A tyrosine on a loop near the N-terminus marked one edge of the site studied on FliW, a flagellar assembly factor from Sediminibacillus. The rest of the site consisted mostly of loops, with hydrophobic side chains lying among charged ones. All structures and binding effects described here were computed predictions, not measurements.

Target sequence: MKIQTKYIGSVEVDQNETIEFPQGIPGFNAEREFILLDFPENPVFQIMQSVKNQQLAFIVTNPFHFRSDYDIDLDRSLVETLEIQQEGDVVILSILSLKDPFEKSTMNLQAPIVVNMTKRKGKQFITNKKDYSTREPLIAAASSKEKED

Starting binder, a helical minibinder of 92 residues: QFRFRIRDFNENFRNMSVIEIIKSLLKSAEALLEMLAKNGGSENEKDMKELIIAILGLARVLLERKEEEGGDDEEAEEIEAEIEELERRARQ

This is the structural model for those sequences.
């Protein structure tokens, strides 16, 4: 099938590559079908594009690229809803707000997107763990790592 | 309640050096610029330019942090020049 995208024009995709969001995404409950689009040679960013709404796309990343100590536990309800059967089914994505200059960019660590890539089901999951922010700086400030012992 | 923990995904950093990541980001930005040149004047142009700028911005931040940790060389200067050229093309 051919879809229209926000960033990279028209793209040919298979229907079985779509990811179902049974409850949509908060603020976009009518948008229930998304697809992950990659760039050539880009190990960091992906696009989560609405299948039906060209103007609705999220730039996403694996949050562990930027916060190796990021800690998320999936509760049983989420595991059951997404039909997760093994750890290898799961991909975690954070929605980015990209800015210029790049240092002002943020990621939503409080409410990551959790996707079962085997069953192709996803949900934006709100974690109660730690005081993670929806606008966490993507690039950690040097002062947070400048502990003098 | 938490029965399932997500494994640490830092394995990519173990398999790619920071310089390799930066070079991949530059290739990605160049590919998008080529796509933009073929499809210029479309509704996507502004959004694609902003995305290219962000990719290059990340590459610049990673390069700056690499230099602060020491081990800079002539390769870093070449990468910086390429970032500047790609940014110039994206902002046209």
């Amino acid at each position: 099938m051919k879809i229209q995208t926000k960033y990279i024009g028209s793209v040919e995709v298979d229907q079985n590559e779509t990811i179902e969001f049974p409850q949509g995404i908060p603020g976009f409950n009518a948008e229930r079908e998304f697809i992950l689009l990659d760039f050539p040679e880009n190990p960091v960013f992906q696009i989560m594009q609405s299948v039906k709404n060209q103007q609705l796309a999220f730039i996403v990343t694996n949050p562990f690229h930027f916060r190796s100590d990021y800690d998320i536990d999936l509760d049983r309800s989420l595991v059951e809803t997404l039909e997760i059967q093994q750890e290898g089914d799961v991909v975690i994505l954070s929605i980015l707000s990209l800015k210029d200059p790049f240092e002002k960019s943020t990621m939503n660590l409080q409410a990551p997107i959790v996707v079962n890539m085997t069953k192709r089901k996803g949900k934006q999951f709100i974690t109660n763990k730690k005081d993670y922010s929806t606008r966490e700086p993507l690039i950690a400030a040097a002062s947070s790592k400048e502990k003098e012992d | 309640q938490f029965r399932f923990r997500i494994r640490d995904f830092n394995e990519n950093f173990r398999n790619m050096s920071v310089i390799e990541i930066i070079k991949s980001l530059l290739k990605s930005a160049e590919a998008l610029l080529e796509m933009l040149a073929k499809n210029g004047g479309s509704e996507n142009e502004k959004d694609m330019k902003e995305l290219i700028i962000a990719i290059l911005g990340l590459a610049r931040v990673l390069l700056e942090r690499k230099e602060e940790e020491g081990g800079d060389d002539e390769e870093a200067e070449e990468i910086e020049a390429e970032i500047e050229e790609l940014e110039r093309r994206a902002r046209q």

In the starting model, binder helix 1 lay near target Phe64 and Val90, helix 2 followed the target loop from Phe39 to Val44, and helix 3 ran from target Tyr7 past Phe45 to Phe102. All mutations were in the binder, and each mutant was built on and compared with the incumbent, the best design up to that point.

Ala54Phe was predicted to stabilize the complex. The alanine, in helix 3, had reached only target Leu98, whereas the phenylalanine also packed against target Phe45, Leu96, Phe102, Ser105 and Leu138. The ring probably filled a largely hydrophobic pocket that a methyl group had left open. This mutant became the incumbent.

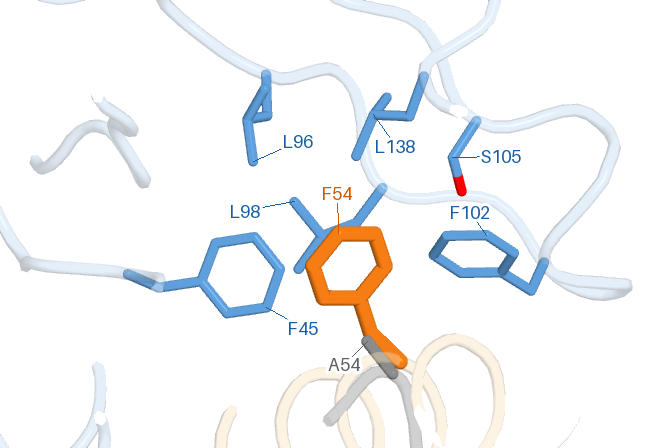
Ala54Phe, with the old side chain in gray, the new one in orange, and target Phe45, Leu96, Leu98, Phe102, Ser105 and Leu138 in blue. Only one of the repeated predictions is pictured each time, with dashes for its possible hydrogen bonds; only those that persist from model to model count as bonds in the text.

Phe13Leu + Lys27Met + Gly57Leu was predicted to be harmful and was discarded. In the loop after helix 1, Leu13 kept target Pro43 and His65 but lost Val44. Met27 in helix 2 still touched target Glu41, though without a complementary charge, and Leu57 in helix 3 rested on target Phe102, which the glycine had only grazed. The salt bridge from binder Arg91 to target Asp100 disappeared. Poorer charge pairing may have contributed, but no single mutation could be blamed.

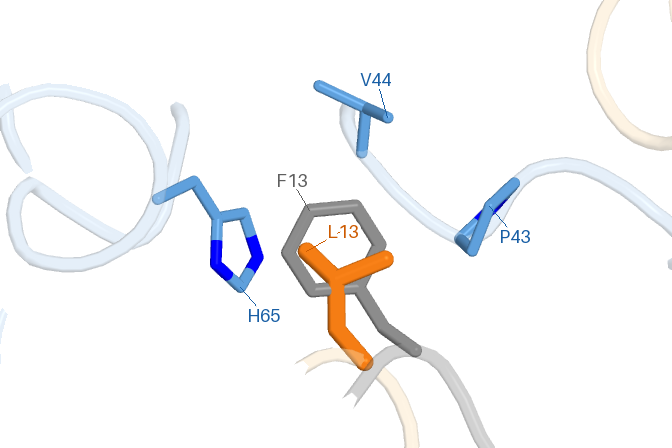
Phe13Leu beside target Pro43, Val44 and His65.

Ile6Asn was predicted to be tolerated, and the incumbent stood. This helix 1 position exchanged hydrophobic packing on target Phe64 and Ile92 for a contact with Ser68, while binder Phe4 gained a backbone hydrogen bond to target Ile72. Either the lost packing mattered little or the new contacts offset it.

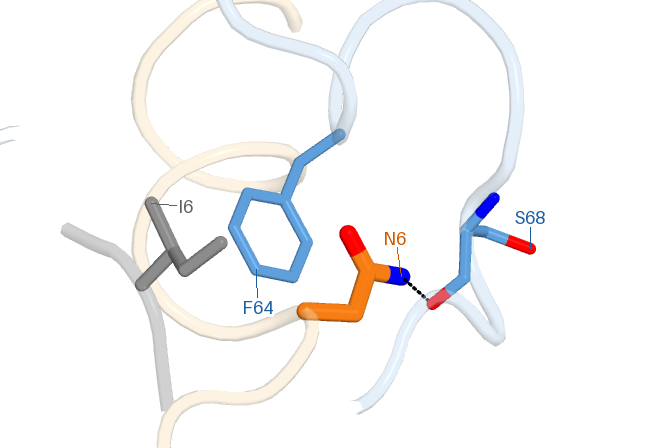
Ile6Asn near target Phe64 and Ser68, with the old binder laid onto the new pose.

Phe13Thr left predicted binding about the same and was not adopted. The threonine lost target Val44 but stayed against Pro43 and His65, forming a hydrogen bond with the histidine. A small polar side chain could apparently stand in for the ring here.

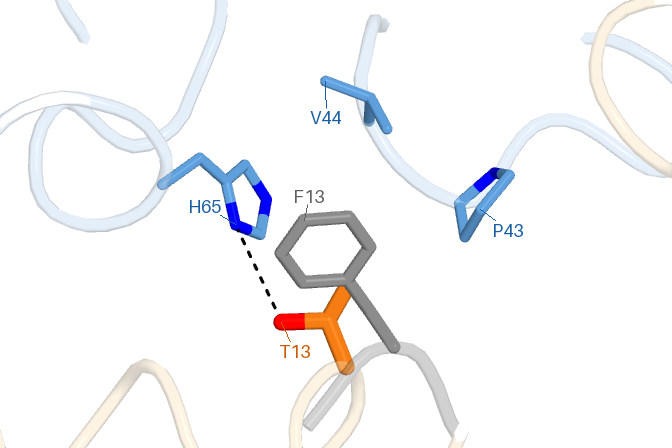
Phe13Thr with target Pro43, Val44 and His65.

For Asp8Tyr + Glu50Val + Ile55Leu, the predicted effect was neutral, and the incumbent was retained. Tyr8 in helix 1 remained at the fringe of the interface, like the aspartate before it. In helix 3, Val50 touched target Leu98 and Leu55 touched target Phe45, as their predecessors had, so the mutated positions gained no new packing partners.

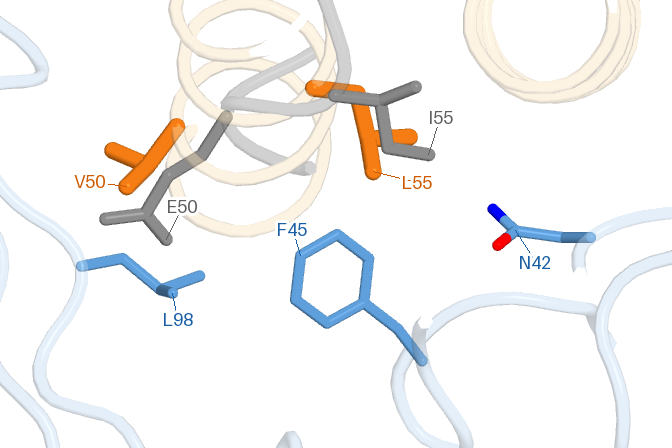
Ile55Leu and Glu50Val with target Asn42, Phe45 and Leu98.

Lys49Arg + Phe54Tyr + Leu58Tyr, all in helix 3, was predicted to be harmless but did not displace the incumbent. Position 49 made no lasting contact in either form. Tyr54 left most of the pocket and touched only target Leu98 and Lys99, perhaps because its hydroxyl was hard to bury. Tyr58 kept the leucine's partners, target Val44, Phe45, Phe66 and Phe102, and added Ile139 and a hydrogen bond to His65. A gain at one position may have balanced a loss at the other.

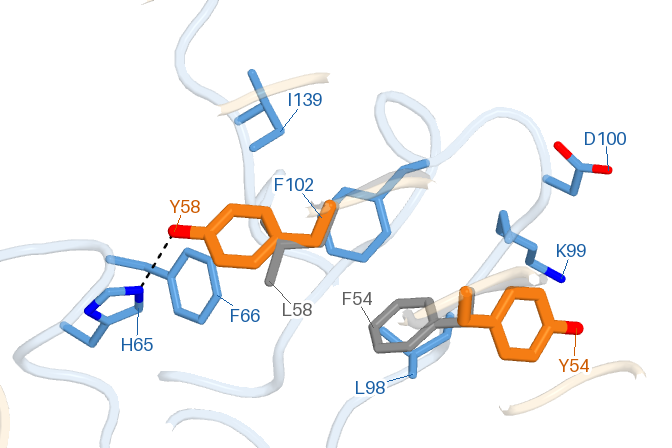
Leu58Tyr and Phe54Tyr among target His65, Phe66, Leu98, Lys99, Phe102 and Ile139.

Phe9Ile + Leu51Phe + Leu58Ile was predicted to destabilize the complex severely and was rejected. Ile9 in helix 1 lost the contact with target Val91, and Ile58 lost target Val44 and Phe66. Phe51 in helix 3 added target Phe45 and Ile47 to the leucine's partners, Tyr7, Phe39 and Ile59. The ring may have crowded an already filled space, and the β-branched isoleucine may have fitted poorly at position 58, but these effects were not separated.

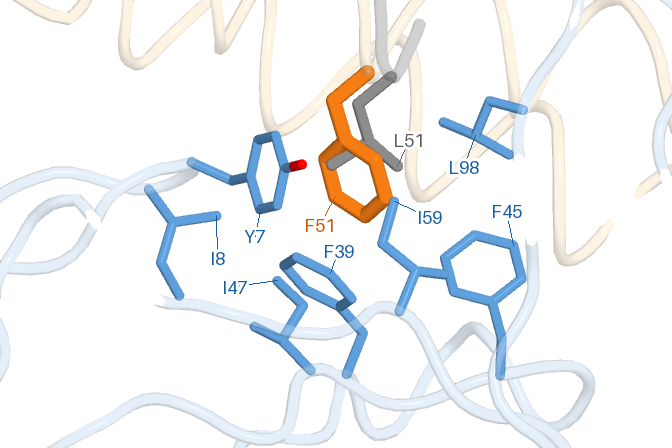
Leu51Phe among target Tyr7, Phe39, Phe45, Ile47 and Ile59.

With Ser24Ala + Met48Glu + Arg65Gln, predicted binding hardly changed, and the incumbent remained. Ala24 in helix 2 still lay on target Pro43, and Glu48 in helix 3 packed against target Tyr7, which the methionine had only brushed. Further along that helix, Gln65 gave up the arginine's hydrogen bond to the backbone of target Ala140 and most of its contact with Ile139, suggesting that these peripheral interactions were replaceable.

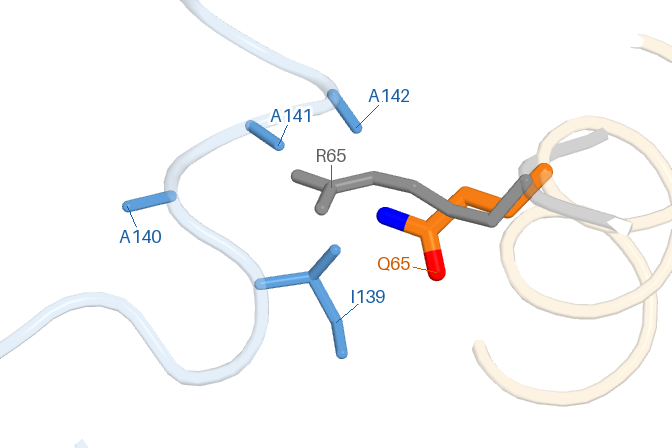
Arg65Gln beside target Ile139, Ala140, Ala141 and Ala142.

Asp8Pro + Lys27Arg + Leu58Tyr was predicted to be tolerated, without an advantage that would carry it forward. Pro8 made little contact, Arg27 formed a salt bridge with target Glu41, and Tyr58 again hydrogen-bonded to target His65. The binder also shifted, losing hydrogen bonds to the backbone of target Lys6 and Ala140. Those losses, or the strain of a proline in helix 1, may have cancelled any gain.

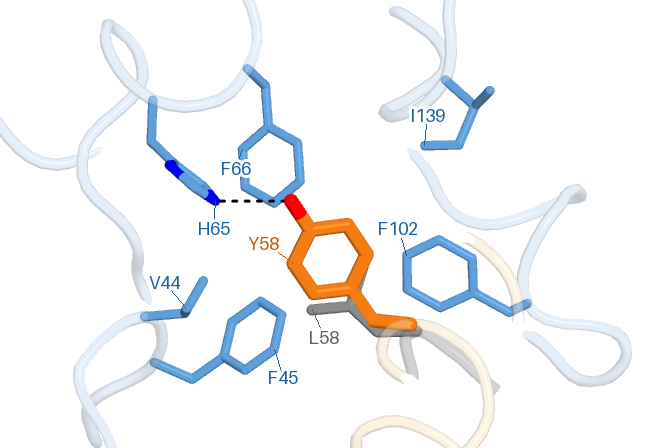
Leu58Tyr with target Val44, Phe45, His65, Phe66, Phe102 and Ile139.

Phe4Ala was predicted to be harmless, leaving the incumbent in place. The phenylalanine in helix 1 had packed against target Leu74, Glu87 and Val90, and the alanine had no stable partner. Binder Ile6 also lost target Phe64. The absence of a penalty suggested that this end of the helix contributed little.

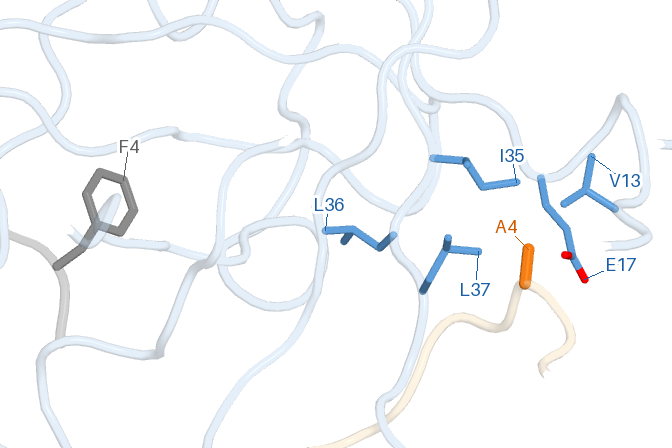
Phe4Ala, with the old binder laid onto the new pose and target Val13, Glu17, Ile35, Leu36 and Leu37 drawn.

Phe9Ser had no clear effect on predicted binding and was not kept. The contact with target Val91 gave way to a marginal one with Asn62. Because the ring was dispensable here, the earlier large loss more likely arose at position 51, position 58 or both.

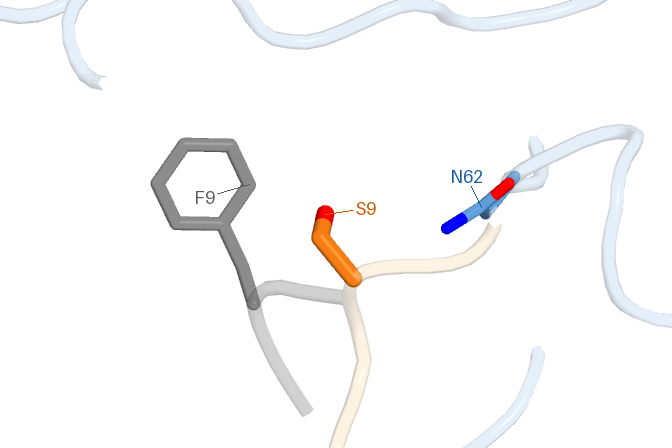
Phe9Ser near target Asn62, with the old binder laid onto the new pose.

Lys27Arg + Met48Arg + Ile55Thr was predicted neither to stabilize nor to destabilize the complex, so the incumbent stayed. Arg27 again paired with target Glu41, and Arg48 packed on target Tyr7 and hydrogen-bonded to its backbone. However, Thr55 lost target Phe45, and binder Asn44 lost its hydrogen bonds to the backbone of target Thr5 and Lys6. The gains and losses appeared to balance.

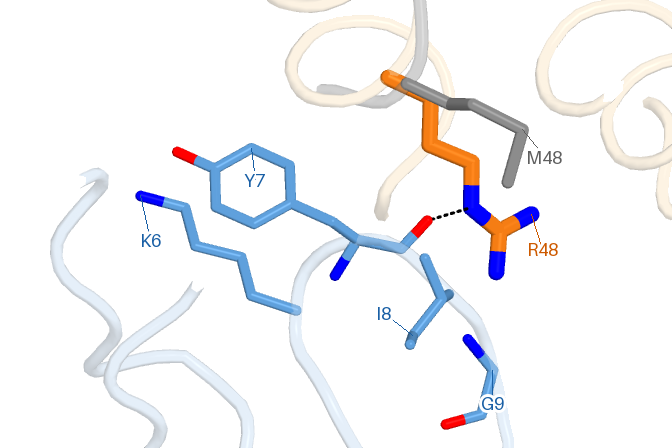
Met48Arg beside target Lys6, Tyr7, Ile8 and Gly9.

Ile6Asn + Asn44His + Phe54Tyr was predicted to be tolerated and was set aside. Asn6 retained only a faint contact with target Phe64. His44 in helix 3 kept the hydrogen bond to the backbone of target Lys6, lost the one to Thr5, and packed on Tyr7 and Gly9. Tyr54 again reached only target Leu98 and Lys99. The histidine may have compensated, but the contacts did not fully explain why leaving the pocket cost so little.

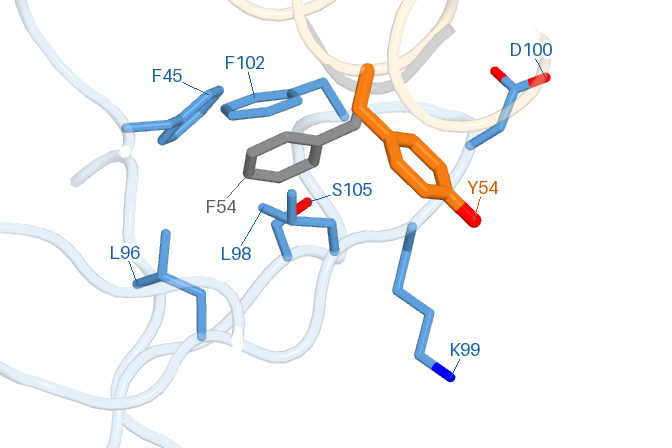
Phe54Tyr with target Phe45, Leu96, Leu98, Lys99, Phe102 and Ser105.

Asp8Ala + Phe13Thr + Leu58Tyr was predicted to be advantageous and became the incumbent. Ala8 had no persistent contact, while Thr13 and Tyr58 both hydrogen-bonded to target His65, and Tyr58 again extended the leucine's packing to target Ile139. The binder shifted, bringing its Glu11 onto target Phe64 and His65 and its Asn12 onto target Pro43, as its Phe4 and Phe9 lost contacts. Phe13Thr alone and the earlier Tyr58 mutants had been neutral, so the benefit may have depended on the combination, possibly through the paired hydrogen bonds.

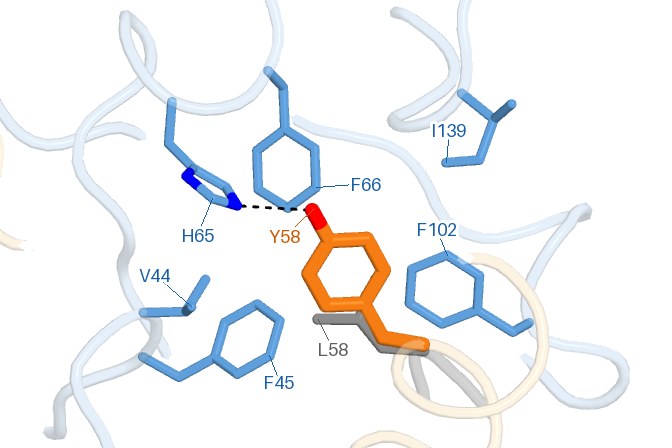
Leu58Tyr surrounded by target Val44, Phe45, His65, Phe66, Phe102 and Ile139.

Glu69Ala was predicted to be harmless and was not retained. Neither side chain at this helix 3 position made a sustained contact with the target, consistent with the lack of effect.

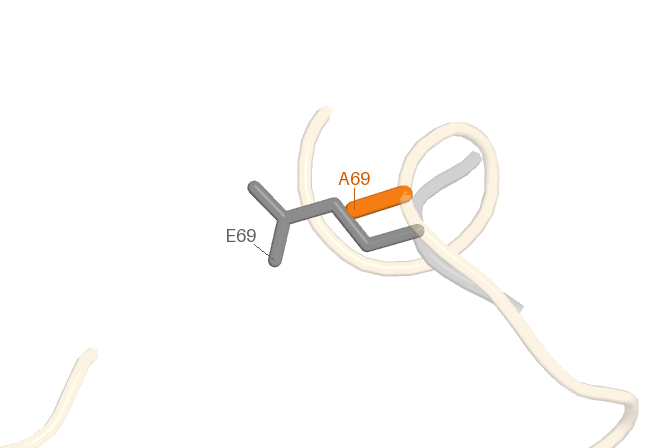
Glu69Ala, with no target residue close enough to be drawn.

The best design overall carried Asp8Ala + Phe13Thr + Ala54Phe + Leu58Tyr. It was predicted to bind better than the starting design, and its interface was modelled with confidence.

Final binder: QFRFRIRAFNENTRNMSVIEIIKSLLKSAEALLEMLAKNGGSENEKDMKELIIFILGYARVLLERKEEEGGDDEEAEEIEAEIEELERRARQ

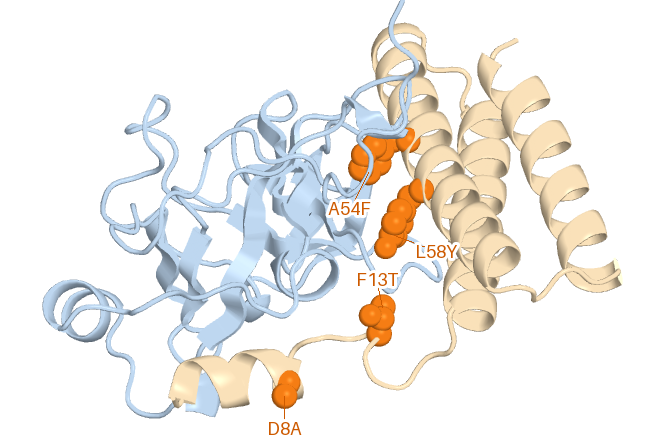
The final complex, with the target in pale blue, the binder in pale orange, and side chains that differ from the start as orange spheres.

The predictions favored a large hydrophobic face on binder helix 3. The clearest gain came from phenylalanine at position 54, in the pocket lined by target Phe45, Leu96, Leu98, Phe102 and Leu138; tyrosine was tolerated in combinations but did not fill that pocket. Binder Leu51 lay against target Tyr7, Phe39 and Ile59. Position 58 accepted leucine or tyrosine, and in the best design Tyr58 and Thr13 each offered a hydroxyl to target His65. That design also kept helix 2 along the target loop from Phe39 to Val44, and the salt bridge from binder Arg91 to target Asp100.

The predictions argued against pairing Leu51Phe with Leu58Ile and, less strongly, against Lys27Met with Gly57Leu, although each pair was tested only alongside a third mutation. Large hydrophobic side chains at binder positions 4, 6 and 9 were individually dispensable, and mutants that added a salt bridge to target Glu41 brought no net predicted gain.